Scientist: A threonine lies at the heart of this site, on a helix of the Bet v I/major latex protein domain-containing protein from Jatropha curcas.

The target: MAALIRENEVATAISPEKMFKVFVLEDSIIIPKIIPVIKSIEIIEGNGGPGTIKKTTFVEGSEVKYVKNRIDAIDKDNFIHNYTTIEGALWSDTLEKISYEIKLVPASNGGSIAKSVSKYYAKGDAKIDEEQIKAGEQQILTMFKVIETYLLANPDAY

The starting 91-residue minibinder: SNAEIVRRIFELIPSILDIAAELFRRARAGGGHHHHHHFRRMMSEIDEKIRELRRLIGELDGDESMDEFKEAAEKMLALIEAPRDQLERRQ

Computed backbone of the complex, before any changes:
Amino acid sequence: MAALIRENEVATAISPEKMFKVFVLEDSIIIPKIIPVIKSIEIIEGNGGPGTIKKTTFVEGSEVKYVKNRIDAIDKDNFIHNYTTIEGALWSDTLEKISYEIKLVPASNGGSIAKSVSKYYAKGDAKIDEEQIKAGEQQILTMFKVIETYLLANPDAY
Amino acid sequence: SNAEIVRRIFELIPSILDIAAELFRRARAGGGHHHHHHFRRMMSEIDEKIRELRRLIGELDGDESMDEFKEAAEKMLALIEAPRDQLERRQ
């Protein structure tokens, strides 16, 4: 199955250790406290390692009601987090799944560069709508920017 | 539509935060080289975008199905206003 591949890099002043803690290791506790549009992140299967399924629930009125993400790989020493969105995205009529491969690279200023590869897999012969992909990427970026702003203003939090 | 309003809210937020981040960067780089008119222009742009964000959130008034999102958007606006207010105090 061919995939539409997107590559992104985001630089931040937040250290890779804090990035990994907030977004990967303790996201279920931390993220809903910071970003008000996320109501909850719950482990519904597994124990936090590969094969774990997390359900993110958004507040009523959001375009997306929930997503389910399966952890494919976690490597704390190399700041690698791979996961697949398997259910709930806006594009569920045209997409089978979206896989994400994320690596945090330490920056010389103490911050991080988040490098991501996203693979969008079409259902059968469905046509992937690139405008909807860009809209979803915009919403993810906005949530990241709000969380980043909070963390930079509160460096002793978390 | 409510979906359009939601998407516009999500588009505005990072545009505000990018301007604020640039102003903080300039302040750290020895902000005496930044003349008052550049700071005032960029702050005016932030304030215009915050006004638009408030207007969009207000368009959700009266739709009970949007109450949770409206509250979440108001909390995000408060998070954005903190760095804006900090920039104003640094002047």

How do they meet?

Colleague: Binder helix 1 follows the target helix bearing that threonine, T142, while helix 3 covers the target loops around V37 and E60. Every structure and binding effect here is computed, not measured.

Scientist: What is expected from the first step, A3K+F10T?

Colleague: Binding is likely much impaired. In helix 1, K3 loses alanine's contact with the target's E63. F10 lies against the target's V37, Q139 and T142, whereas threonine only grazes T142. Losing the ring's broad surface seems the likelier cause, though the edits come together.

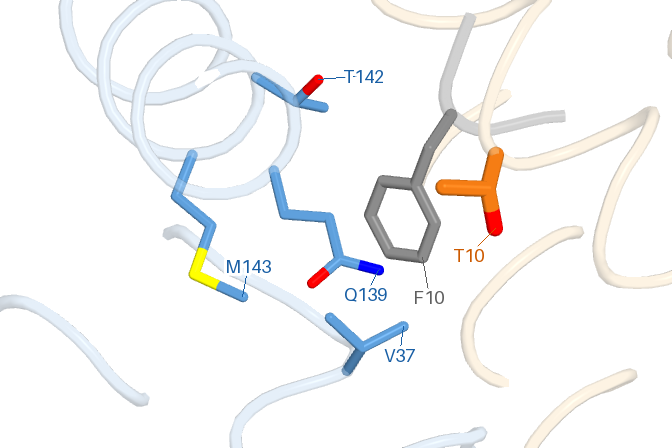
F10T near the target's V37, Q139, T142 and M143, with the old side chain gray, the new one orange and target residues blue. Each close-up shows one of several predicted models, with close polar atoms joined by dashes; a bond that most other predictions lack is treated as absent in the text.

Scientist: Suppose we introduce E11A+I13V+M76L instead?

Colleague: Binding would probably weaken sharply. A11 cannot reach the target's Q138, though V13 still meets T142. In helix 3, M76 spreads across the target's I35, P36, V37 and V146, while branched leucine keeps only V146. No single loss can be blamed.

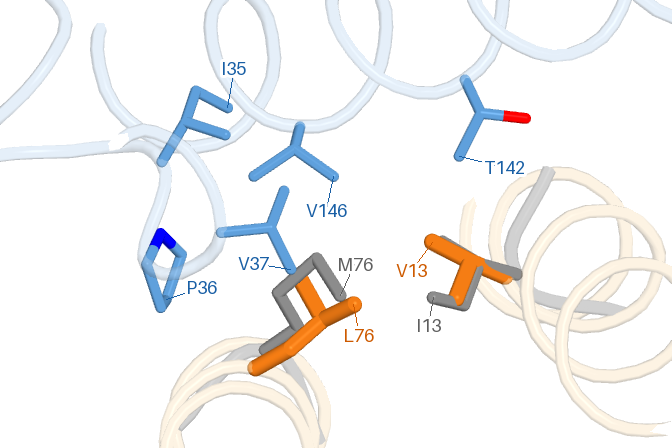
M76L and I13V with the target's I35, P36, V37, T142 and V146.

Scientist: Does E11Y+E68R+F69G bind more or less avidly than the current lead?

Colleague: Far less avidly, by prediction, and it has no reliable placement. In the lead, E11 touches the target's Q138, E68 forms a salt bridge with its K39, and F69 rests on its V37, V59 and G61. Arginine reverses a charge, and glycine removes the ring and may loosen helix 3.

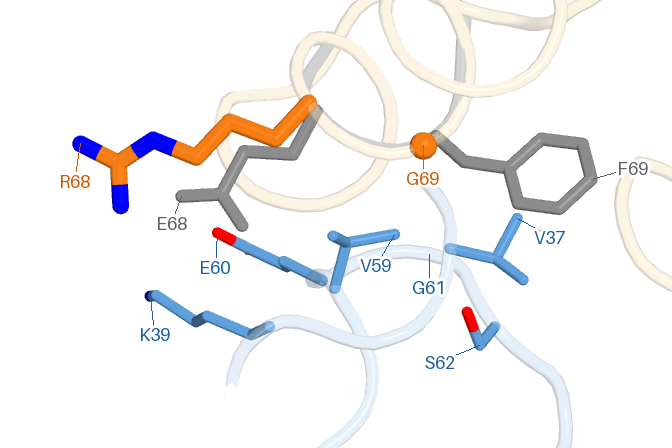
E68R and F69G, laid onto the earlier design's pose, near the target's V37, K39 and V59 through S62.

Scientist: Does L17T+F69H push affinity up or down?

Colleague: Far down in the model, again without a trustworthy arrangement. The lead's L17 lies along the target's K145 and T149. Both edits make a hydrophobic contact residue more polar, which plausibly undermines both helices' hold.

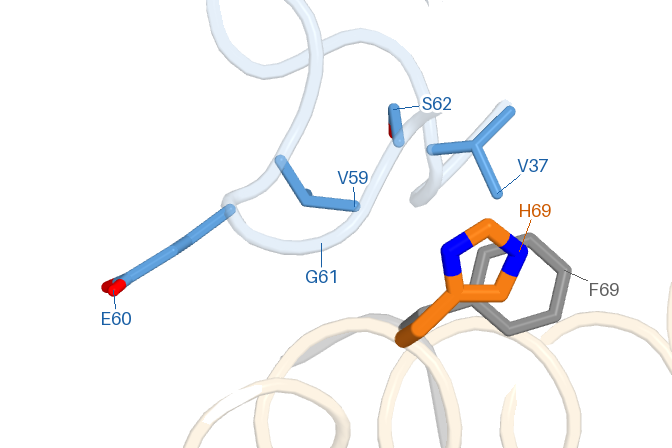
F69H beside the target's V37 and V59 through S62.

Scientist: Would A3R+P14S bind any differently?

Colleague: Yes, more strongly, the predictions say, so it becomes the current lead. R3 still touches the target's E63. P14 rests against the target's T142, whereas serine hydrogen-bonds to Q138 and K145. Removing a proline may also steady helix 1, but the credit belongs to the pair.

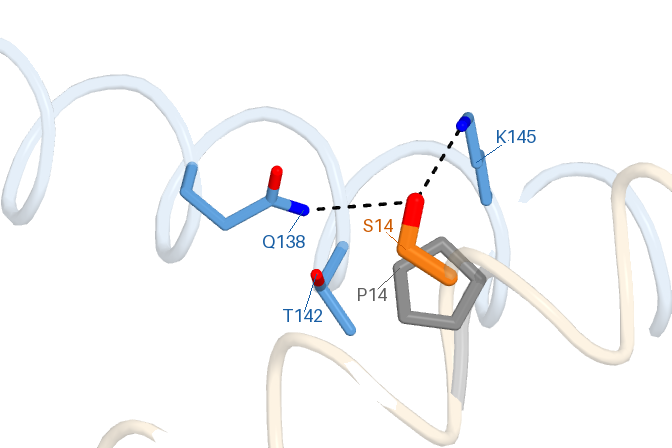
P14S with the target's Q138, T142 and K145.

Scientist: Building on that, does E68D+K75R+L79A improve affinity?

Colleague: No, predicted affinity is steady, so the lead stays. The shorter D68 loses the salt bridge to the target's K39 and a hydrogen bond to E60's backbone. R75 keeps lysine's contact with the target's P36, and A79 gives up only glancing contacts. That salt bridge looks dispensable.

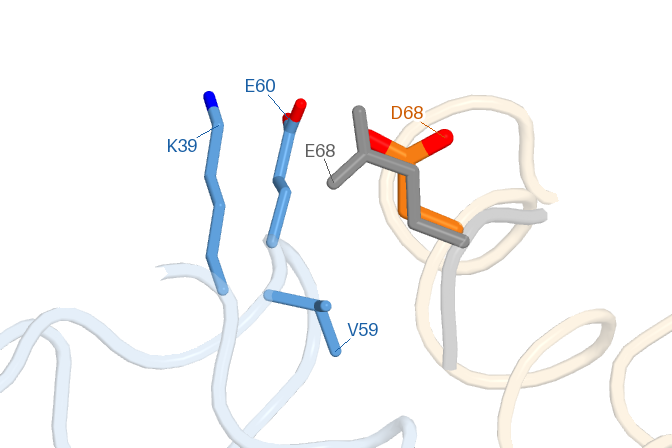
E68D near the target's K39, V59 and E60.

Scientist: What is the forecast for R8Q+A21I?

Colleague: Likely comparable binding, and neither edit is kept. Position 8 stays off the interface. Isoleucine reaches the target's K145, E148 and L152, which alanine cannot, and the binder's F24 joins in at L152 and A153. The contacts don't explain why this brings no gain.

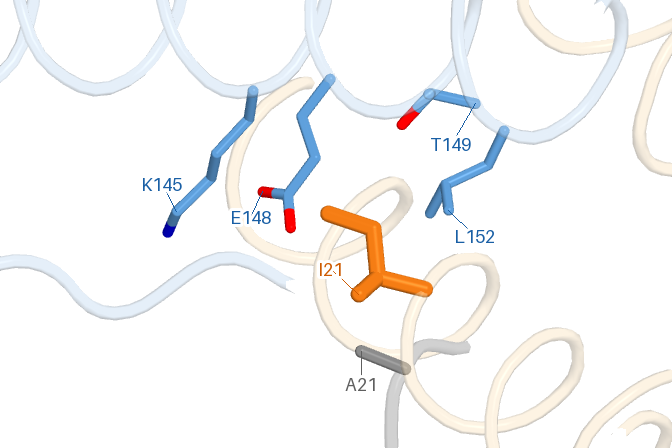
A21I with the target's K145, E148, T149 and L152.

Scientist: What would happen with R7Y+F69E?

Colleague: Binding would probably weaken greatly. Tyrosine forfeits R7's salt bridge to the target's E63 and hydrogen bond to Q132. E69 loses the ring's hold on the target's loops, and the binder shifts. An acid presumably suits neither the valines there nor nearby E60.

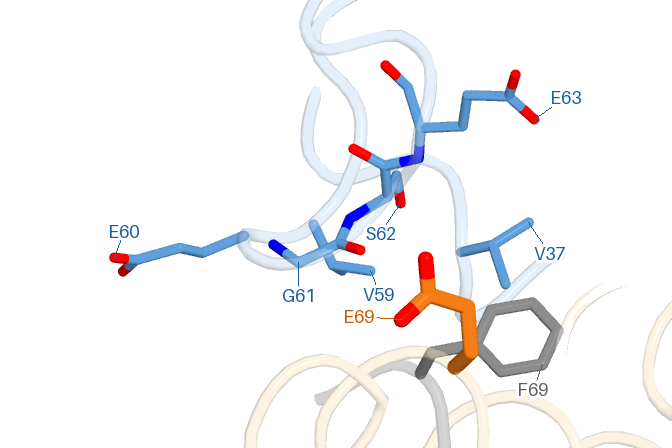
F69E beside the target's V37 and V59 through E63.

Scientist: Is I13V+L79M a more or less avid binder?

Colleague: About equally avid in the model, so the lead stands. V13 still meets the target's T142. Flexible M79 settles against the target's P36, V146 and Y150, improving on leucine's faint contact, but the binder's P83 leaves T149. Valine at 13 appears tolerable.

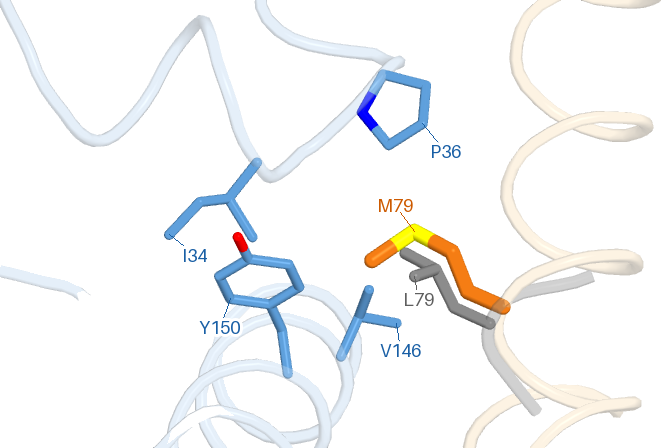
L79M with the target's I34, P36, V146 and Y150.

Scientist: Which way does L17A+A21I move affinity?

Colleague: Neither way, the predictions suggest, and it is not adopted. A17 keeps the target's K145 but loses V146 and T149, while I21 adds contact with K145, E148 and L152. The added bulk may offset the bulk removed one helical turn earlier.

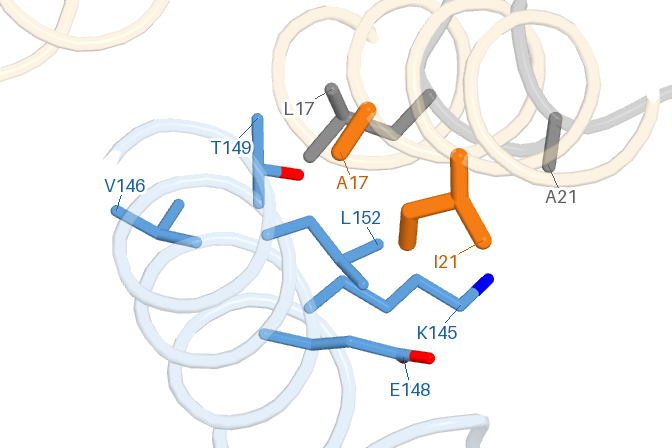
L17A and A21I with the target's K145, V146, E148, T149 and L152.

Scientist: Would S14L+A20L+S44R make a difference?

Colleague: Essentially none to predicted binding, so the lead holds. L14 trades serine's hydrogen bonds for contact with the target's L141, T142 and K145, and the binder's D18 loses its salt bridge to K145. Positions 20 and 44 stay clear of the target. Nonpolar contact seems able to replace those polar links.

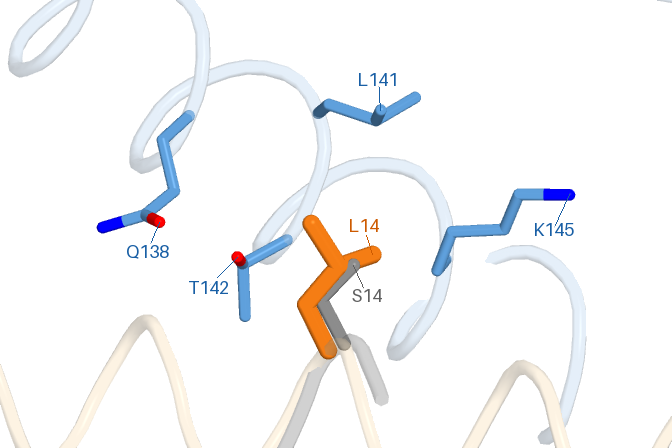
S14L with the target's Q138, L141, T142 and K145.

Scientist: Does A73M+M76L improve affinity?

Colleague: No, computed affinity is unchanged, as is the lead. M73 just brushes the target's V37, and L76 keeps P36 and V146 while losing I35 and V37. So both M76L and I13V are tolerated in other company, which casts suspicion on E11A, or the combination, in the second step. Yet here the binder's E11 leaves Q138, and R7 loses its salt bridge, with no net cost.

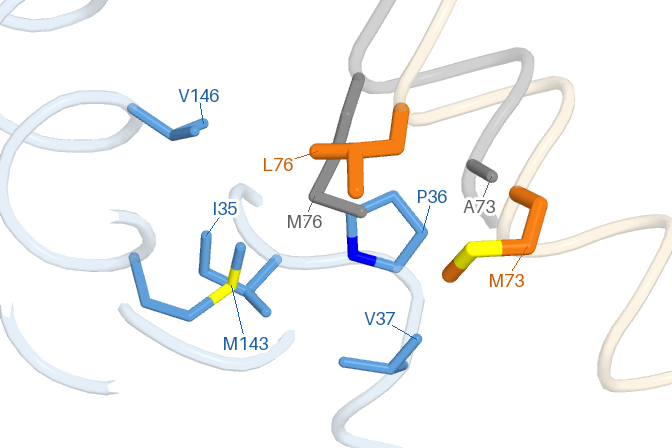
M76L and A73M with the target's I35, P36, V37, M143 and V146.

Scientist: What is expected of L17W+E68Y?

Colleague: Likely severely impaired binding, with no dependable placement. Tryptophan may be too bulky where L17 fits against the target's K145, V146 and T149. Tyrosine also removes E68's charge beside the target's K39, so the cause stays uncertain.

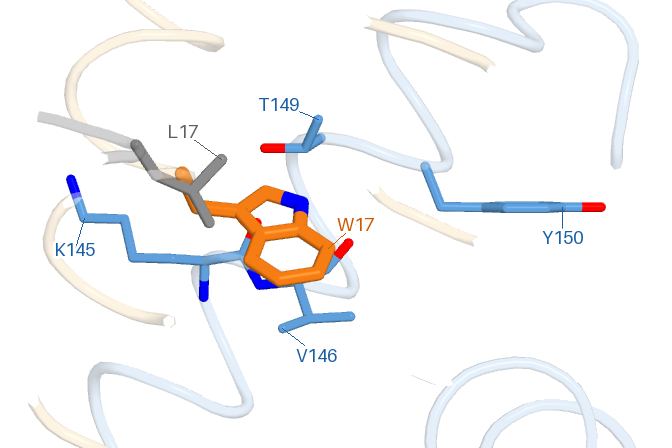
L17W near the target's K145, V146, T149 and Y150.

Scientist: Suppose we make S14G+A21I+P83Q?

Colleague: Binding would likely improve, and this becomes the current lead. G14 gives up serine's hydrogen bonds, and Q83 keeps proline's contact with the target's T149. I21 now meets the target's T149 as well as K145, E148 and L152, with the binder's F24 alongside. Since A21I brings no gain in its earlier pairings, glycine or the loss of proline may help the helices settle.

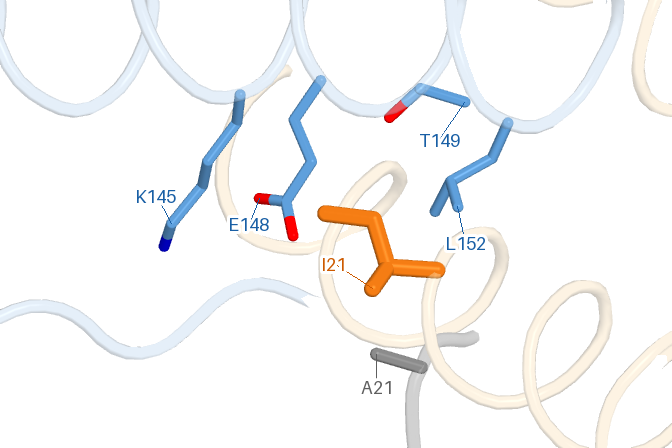
A21I against the target's K145, E148, T149 and L152.

Scientist: From there, does E11S+L17Y+F69S bind more or less avidly?

Colleague: Far less avidly, as modelled. S11 loses the target's Q138, while Y17 keeps leucine's partners. S69 hydrogen-bonds to the backbone of the target's E60 and S62 but abandons V37 and V59, and the binder's F10 also leaves V37. Polar bonds apparently cannot make up for these losses.

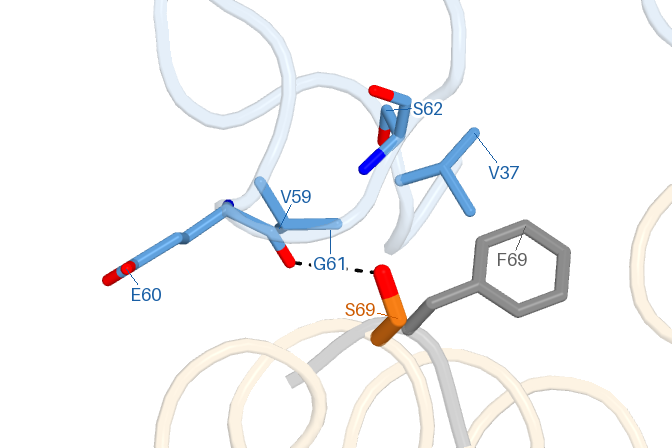
F69S beside the target's V37 and V59 through S62.

Scientist: Which design comes out best overall?

Colleague: The one carrying A3R+P14G+A21I+P83Q, with a confidently predicted interface and better expected binding than the start.

Its sequence: SNREIVRRIFELIGSILDIAIELFRRARAGGGHHHHHHFRRMMSEIDEKIRELRRLIGELDGDESMDEFKEAAEKMLALIEAQRDQLERRQ

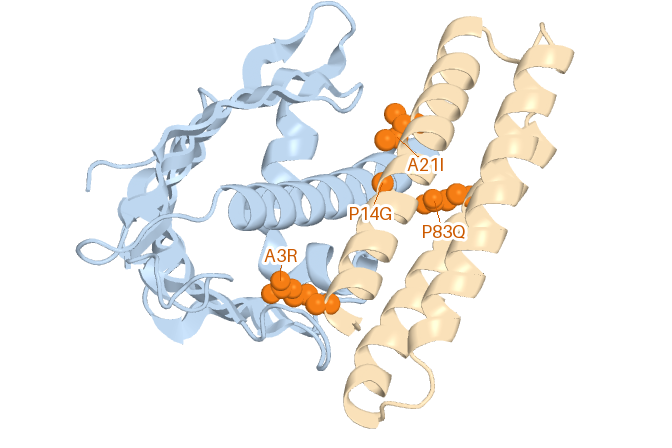
The final complex, with the target pale blue, the binder pale orange and side chains that differ from the start as orange spheres.

Scientist: So what does this target want from a binder?

Colleague: The predictions favor phenylalanines at binder positions 10 and 69, covering the target's V37, T142 and V59. Every variant replacing either fares far worse, though always alongside other edits. They favor a moderate aliphatic residue at 17, with I21 and F24 extending the contact toward the target's L152, and methionine or leucine at 76 over its P36. The best design also keeps R7 by the target's E63 and E11 by its Q138, and drops the prolines at 14 and 83. Position 14 accepts glycine, serine or leucine, and 68 accepts either acid. On this evidence, avoid small or polar replacements for the phenylalanines, and be wary of aromatics at 17 or of replacing E11.